Researcher: The target is diadenosine tetraphosphate hydrolase from Candidatus Shapirobacteria.

Target sequence: MDDCIFCKIVKGDIPCYKVYEDDKYLGFLDIKPLNIGNSLLIPKDHHHWVYDVPNFGQYFEIAKKIALETKNIVNAEAVSFLTLGYEVPHAHIRIIPRFPNDLHTHGIDTNLIVNQSKEDFVEISAKIFNLLK

Starting minibinder: QYKTFIFYDKDNPIPVIIEYESLEALKKMIESFVENPIESKFQKGLFRALIEEGEELGMDEKFIKKYKKKLASQ

In silico complex, binder last:
């Protein structure tokens, strides 16, 4: 899709803080994170919904690998996966670190965006990427 | 619609929330596991959770039986 922001990121037309890449998937930090270290995992091929992605189990297995490294790096107590996302019609798994008393007390609220410094974007993404390389 | 389930990685809970818009979408997710090997306890747990959601929502009994059999063979 020529107007898909995630397709533009896959092509390299829009920069991202990469955390994972292989021939089928790209993982990167969300620039509007719901908690510190929040990332997205997308297929490189354009599929509208996560359930359209071939090998659904592998897709989530890779998300789990990212989640476990992220959890340790940011000292989260847990990680949640969320596939709710109508804003961009390109499949994405939101990989959301969870902290004691975070603002998501009644479930994940996609409007509750936290402040994450550019230094943290660079540091967190580099650490995750190098561990999953 | 969505399904929430919890996996454990050495006592660390991993809540998984999957949104789908129809029973057909849920069916597609379940069917993906037939075409591909199940390579981990996490994938097996995900497969089980999706089958259970389909059964709870009244998905076709022959479909559910088929995939429960696939699950049991893993």

Modeller: Every structure and every effect on binding here is a computed prediction, not a measurement.

Researcher: In the first trial, is a binder with asparagine in place of Ser40 likely to gain or lose affinity?

Modeller: Likely neither; predicted affinity holds. The binder's loop residue Ser40 hydrogen-bonds to target Glu61, which asparagine only grazes. Binder Tyr2 gains contact with target Leu82, possibly compensating. The starting design remains the parent sequence, on which the next edit is made.

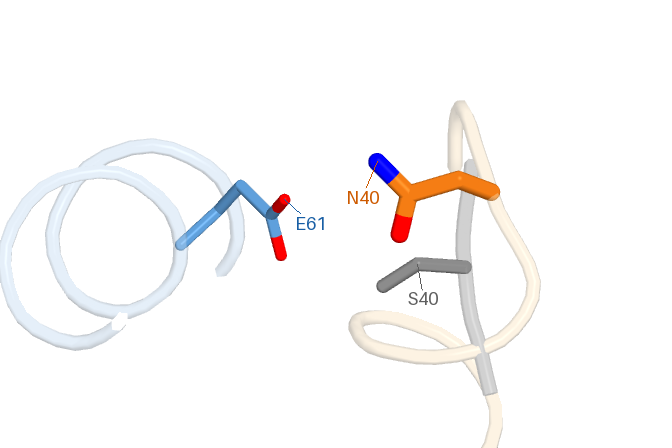
Asparagine (orange) in place of Ser40 (gray), beside target Glu61 (blue). Dashes in these pictures mark polar contacts in a single prediction; a bond that most other predictions lack is treated as absent in the text.

Researcher: How does tyrosine in place of Phe42 rate: helpful, harmful or neutral?

Modeller: Neutral, by prediction, and it is not kept. From the binder's second helix, either ring rests against target Phe60, Glu61 and Lys64, so the added hydroxyl seems to offer little.

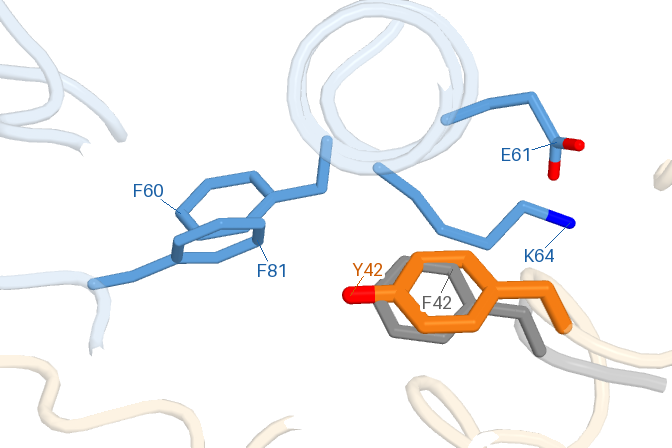
Tyrosine in place of Phe42, with target Phe60, Glu61, Lys64 and Phe81.

Researcher: Do threonine in place of Ile14 and valine in place of Ser40 tighten or loosen the modelled complex?

Modeller: They loosen it in the model, and both are dropped. The variant has no reliable placement on the target. Threonine may weaken binder Ile14's hydrophobic contact with target Phe81, and valine lacks the hydroxyl to bond with target Glu61, but either edit could be responsible.

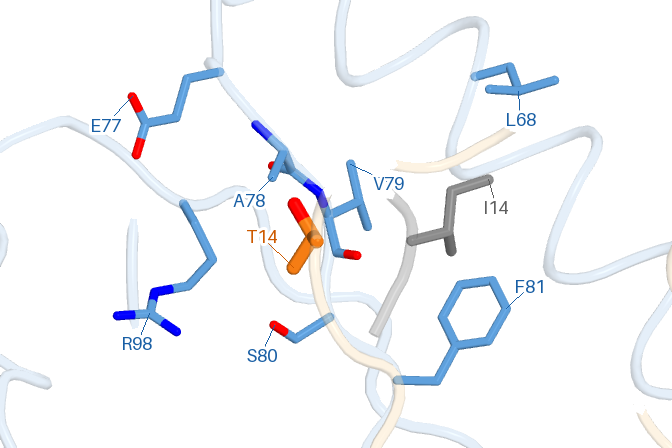
Threonine in place of Ile14, overlaid on the earlier pose near target Leu68, Val79 and Phe81.

Researcher: Do glycine in place of Pro13 and threonine in place of Ser40 compromise binding relative to the parent sequence?

Modeller: No, a large improvement is predicted, and this becomes the parent sequence. Binder Thr40 keeps the hydrogen bond to target Glu61 and, with its extra methyl group, also nestles against it. In the binder's second strand, Pro13 only brushes target Ala78, and glycine makes no lasting contact, though it may free the backbone. Binder Tyr2 gains packing with target Leu82 and Thr110, and binder Glu19 bonds to target Ser80, while binder Ile18 leaves target Phe60. Neither edit can be credited alone.

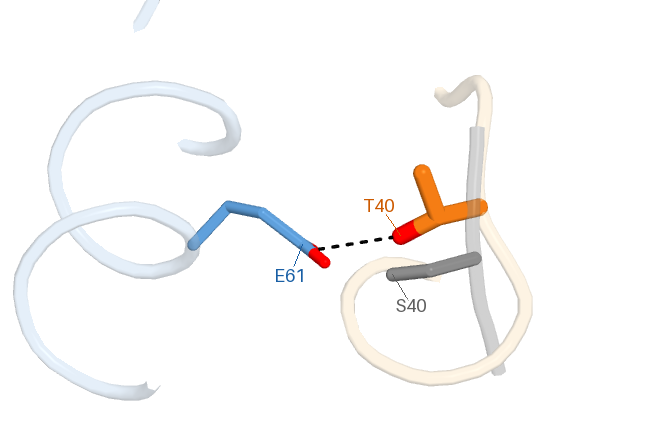
Threonine in place of Ser40, beside target Glu61.

Researcher: With aspartate in place of Asn36, is the binder stronger or weaker than the parent sequence?

Modeller: Weaker, by prediction, so Asn36 stays. Both loop residues lie against target Asn55 and bond to its backbone, so local contacts don't explain it. Farther away, binder Tyr2 loses target Thr110, and binder Glu19 loses its bond to target Ser80.

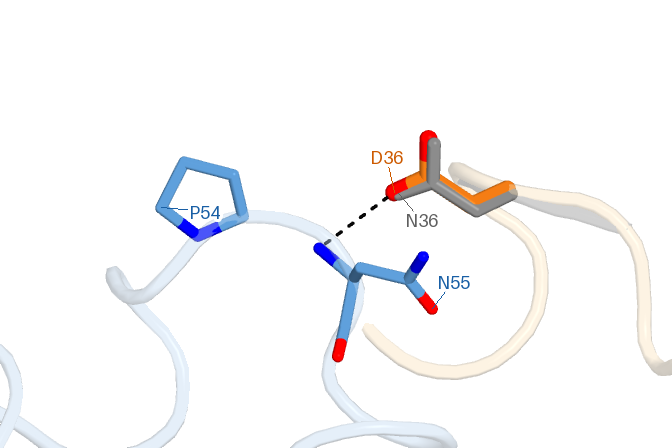
Aspartate in place of Asn36, with target Pro54 and Asn55.

Researcher: Is glutamine in place of Ile17 expected to increase affinity?

Modeller: No, a decrease is expected, and the edit is dropped. In this parent sequence, Ile17 pairs backbone to backbone with target Val79 and Phe81 and leans on target Ser80. Glutamine only skims that strand, and binder Glu19 loses contacts, including its salt bridge to target Arg98. The edit appears to unsettle this particular strand alignment.

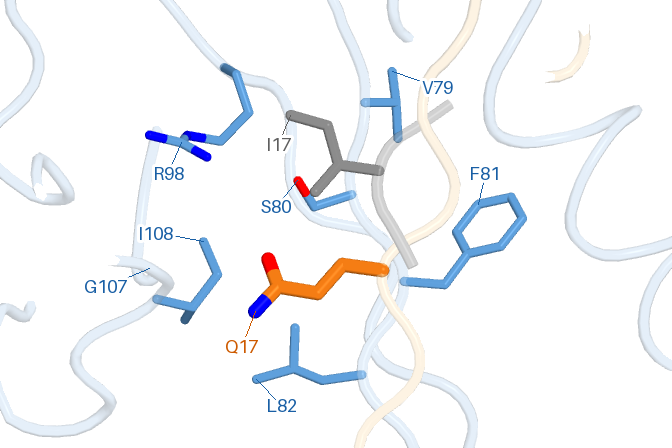
Glutamine in place of Ile17, near target Val79, Ser80, Phe81 and Arg98.

Researcher: Is affinity likely to rise or fall with glutamate in place of both Tyr20 and Thr40?

Modeller: It is predicted to fall sharply, so neither is kept. No dependable bound arrangement emerges. Binder Tyr20 has only slight contact with target Thr83, but may support the binder's fold. Glutamate at binder position 40 would put a negative charge by target Glu61, where threonine offers a hydrogen bond. Repulsion is plausible, though this trial cannot separate the edits.

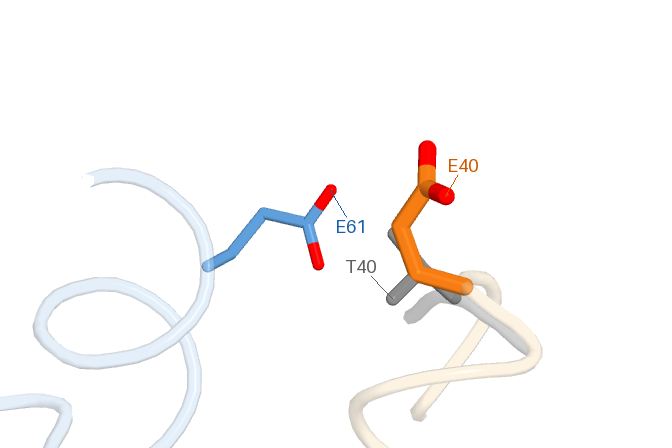
Glutamate in place of Thr40, beside target Glu61.

Researcher: Do histidine in place of Asn12 and lysine in place of Glu19 help, hurt or make no difference?

Modeller: They hurt predicted binding badly and are discarded. Binder His12 keeps the loop's contact with target Leu68 and adds a hydrogen bond to target Lys64. Binder Lys19 loses glutamate's salt bridge to target Arg98 and its bonds to target Ser80, Phe81 and Ile108, touching only target Thr83 and Leu84 as the binder shifts. Charge reversal near the arginine is a possible cause, but it is not isolated.

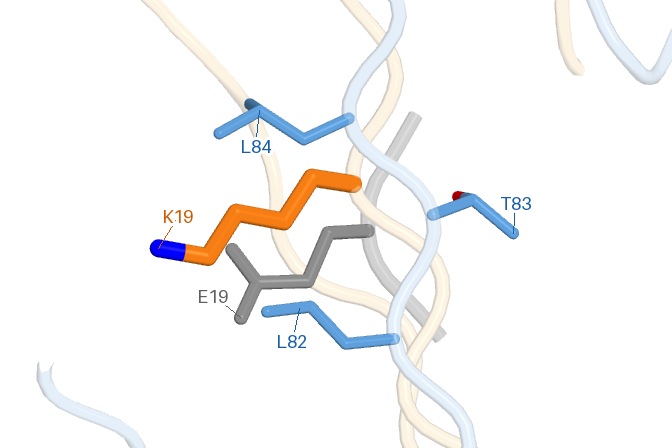
Lysine in place of Glu19, with the old binder overlaid on the new pose by target Leu82, Thr83 and Leu84.

Researcher: Does glutamate in place of Pro15 tighten or loosen the complex?

Modeller: It greatly tightens the modelled complex and joins the parent sequence. Binder Pro15 hardly reaches target residues 77 to 79, whereas glutamate pairs its backbone with target Val79 and Phe81 and hydrogen-bonds to target Ser80. Proline has no backbone NH to donate, so supplying one may matter more than the charge. The binder shifts: its Gly13 pairs with target Val79, its Asn12 bonds to target Lys71, and its Tyr2 trades target Leu82 and Thr110 for Tyr86.

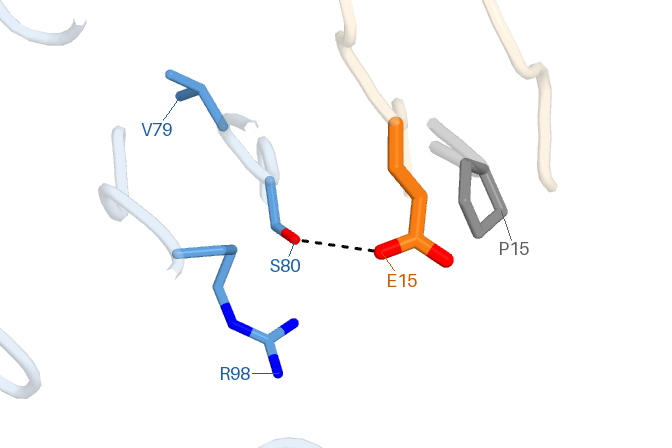
Glutamate in place of Pro15, with the old binder overlaid on the new pose by target Val79, Ser80 and Arg98.

Researcher: Do tyrosine in place of Gly13 and arginine in place of Phe42 compromise binding?

Modeller: Yes, predicted binding suffers, and the parent sequence stands. Binder Tyr13 retains the backbone bond to target Val79 and adds contact with Ala78 beside it. Binder Arg42 still touches target Glu61 but gives up the ring's packing against target Phe60 and Lys64, and sits near the target's positive Lys65. Binder Thr40 also lets go of target Glu61. That suggests the arginine is at fault, without clearing the tyrosine.

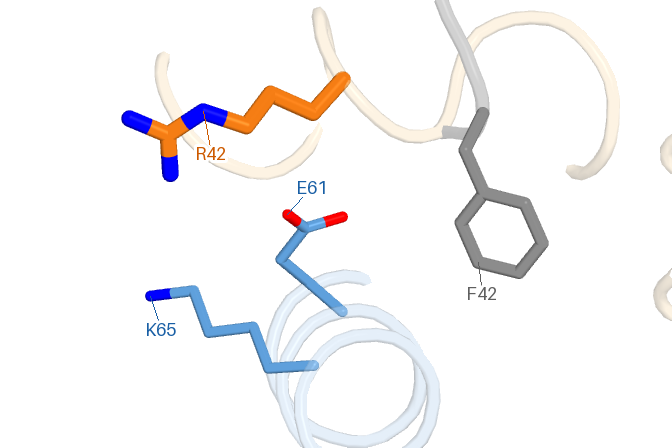
Arginine in place of Phe42, with the old binder overlaid on the new pose by target Glu61 and Lys65.

Researcher: Does isoleucine in place of Glu21 make a stronger binder or a weaker one?

Modeller: Neither; computed binding is equivalent, and Glu21 stays. From this binder loop, glutamate grazes target Trp49 and Tyr51, and isoleucine grazes target Tyr51 and Tyr86, probably too lightly for hydrophobicity to pay.

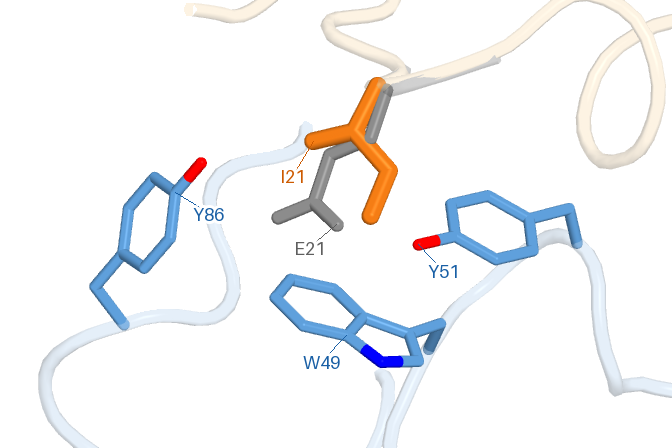
Isoleucine in place of Glu21, near target Trp49, Tyr51 and Tyr86.

Researcher: Should we expect higher affinity from tyrosine in place of Ile17?

Modeller: No change is expected, so it is not adopted. Both residues pair with the backbone of target Phe81 and Thr83 and rest on target Leu82. The ring finds no new partner, and binder Tyr2 slips off target Tyr86.

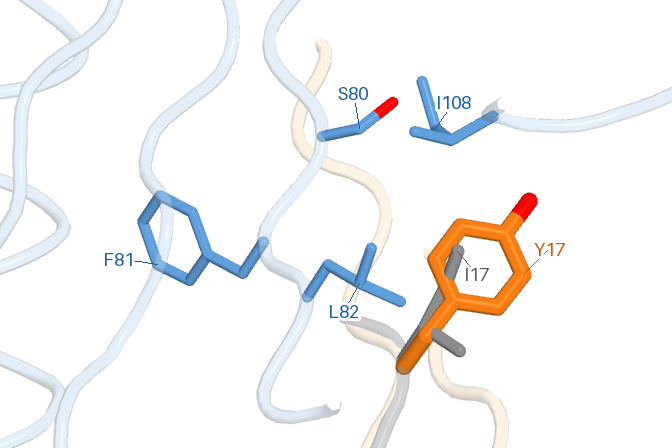
Tyrosine in place of Ile17, with target Ser80, Phe81, Leu82 and Ile108.

Researcher: Is a variant with phenylalanine in place of Tyr2 and alanine in place of Asn36 likely to gain or lose affinity?

Modeller: Predicted affinity holds, and neither edit carries forward. Binder Phe2 still meets target Tyr86, and binder Ala36 still meets target Asn55, suggesting that these loop contacts can do without the polar groups.

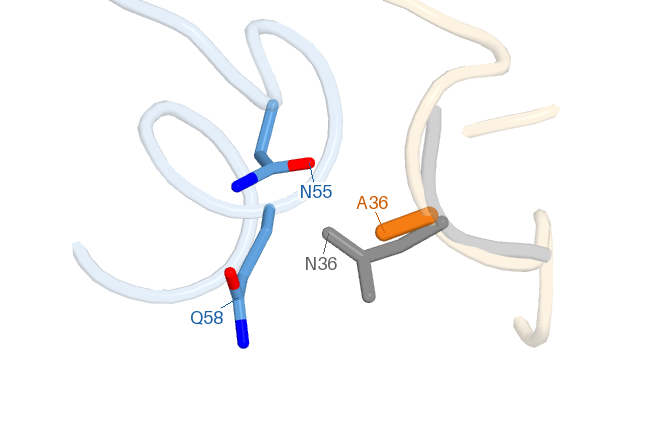
Alanine in place of Asn36, near target Asn55 and Gln58.

Researcher: How would you rate aspartate in place of Asn12 together with methionine in place of Leu46?

Modeller: Neutral in the prediction, leaving the parent sequence unchanged. Binder Asp12 keeps its contacts with target Leu68 and Lys71 and, like binder Asp9, gains a salt bridge to target Lys64. In the binder's second helix, methionine covers target Phe60 as leucine does. The salt bridges may only repay the cost of shedding water.

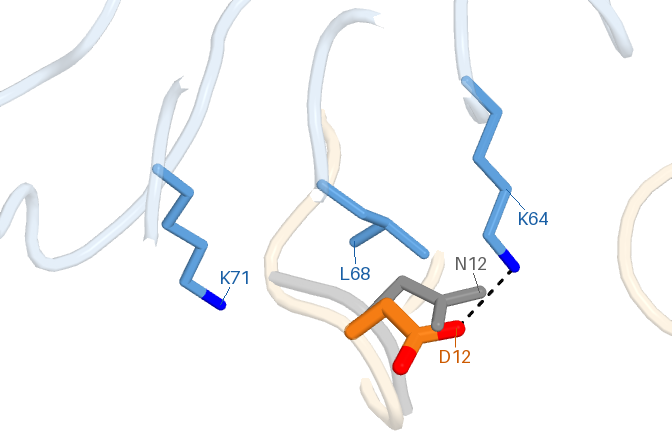
Aspartate in place of Asn12, with target Lys64, Leu68 and Lys71.

Researcher: Is the complex tighter or looser with asparagine in place of Ile17?

Modeller: Neither; the modelled complex is about as tight, and Ile17 stays. Asparagine preserves the pairing with target Phe81 and Thr83 and the contact with target Leu82. It adds a bond to target Phe81's backbone, perhaps offset by binder Glu15 losing its bond to target Ser80.

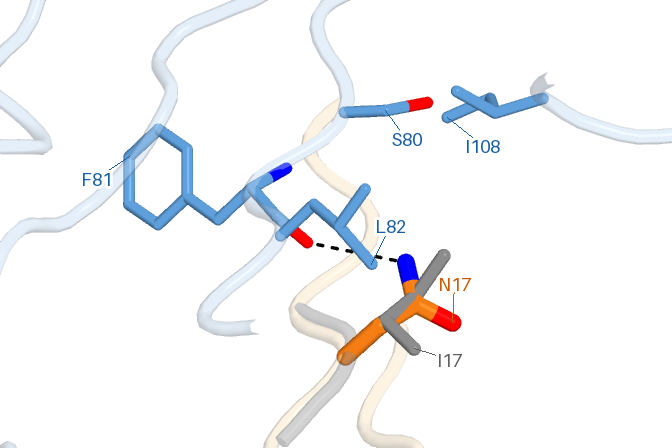
Asparagine in place of Ile17, with target Ser80, Phe81, Leu82 and Ile108.

Researcher: Does serine in place of Gln43 compromise binding?

Modeller: No, it is predicted to match the parent sequence, which is retained. In the binder's second helix, Gln43 bonds to target Gly57's backbone and lies against target Glu61. The shorter serine both touches and bonds to that glutamate, apparently an even trade.

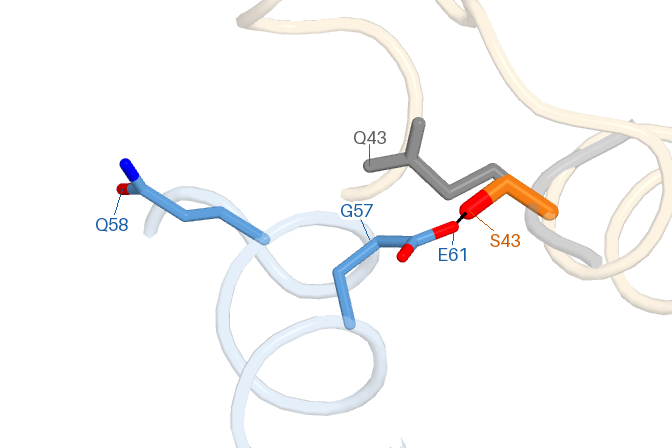
Serine in place of Gln43, near target Gly57, Gln58 and Glu61.

Researcher: On the present parent sequence, does glutamine in place of Ile17 give a stronger or weaker binder?

Modeller: Neither; predicted binding is equivalent, and it is not kept. The backbone bonds to target Phe81 and Thr83 and the packing against target Leu82 survive, though binder Glu15's bond to target Ser80 goes. This edit is unfavorable in the earlier alignment, so the pairing around binder Glu15 may make the strand more tolerant.

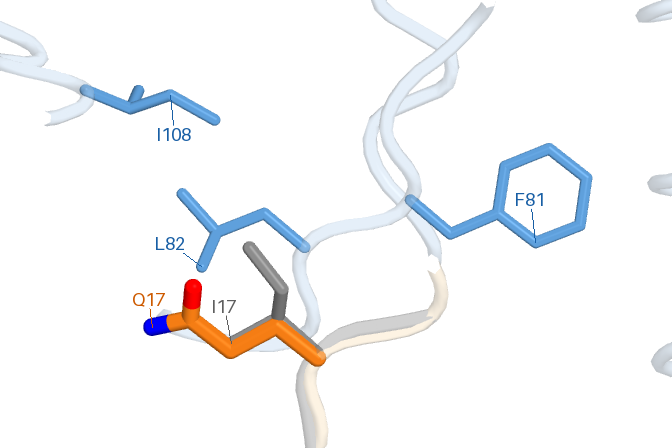
Glutamine in place of Ile17, with target Phe81, Leu82 and Ile108.

Researcher: Is tyrosine in place of Glu19 expected to raise affinity?

Modeller: No, it is expected to stay level, and Glu19 remains. Tyrosine keeps the backbone bond to target Thr83 and the contact with target Leu84, and also reaches target Leu82. In this alignment, glutamate has no salt bridge with target Arg98 to lose, which may explain the tolerance.

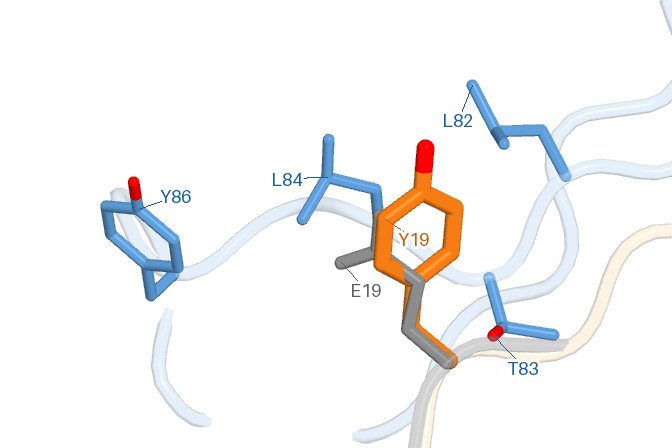
Tyrosine in place of Glu19, near target Leu82, Thr83, Leu84 and Tyr86.

Researcher: Which design is best overall?

Modeller: The one with glycine in place of Pro13, glutamate in place of Pro15 and threonine in place of Ser40. It is predicted to bind far better than the start, with a confidently modelled interface.

Final sequence: QYKTFIFYDKDNGIEVIIEYESLEALKKMIESFVENPIETKFQKGLFRALIEEGEELGMDEKFIKKYKKKLASQ

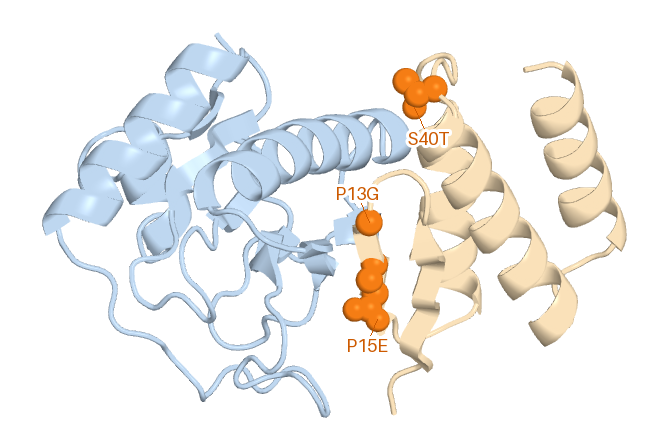
The final complex, with the target pale blue, the binder pale orange and the side chains that differ from the start as orange spheres.

Researcher: What does this target want from a binder?

Modeller: The predictions favor a binder strand, residues 13 to 19, whose backbone pairs with target Val79, Phe81 and Thr83. Glutamate suits binder position 15, probably because it can complete that pairing. With it present, binder positions 17 and 19 accept other side chains.

They also favor hydrophobic cover for the target's aromatic residues. Binder Ile14, Val16 and Ile18 lie across target Phe81, Phe60 and Phe56, while binder Met29, Phe33, Phe42, Leu46 and Leu50 cover target Tyr51, Phe56 and Phe60. Among the polar contacts, binder Lys28 pairs with target Asp52, binder Ser32 bonds to the backbone around target Asn55, and the binder's small, hydroxyl-bearing Thr40 suits target Glu61.

The predictions argue against proline at binder position 15 and, at least in the earlier alignment, aspartate at 36 or glutamine at 17. Threonine at 14, lysine at 19, glutamate at 20, valine or glutamate at 40, tyrosine at 13 and arginine at 42 also deserve caution, though the evidence against each comes only from paired edits.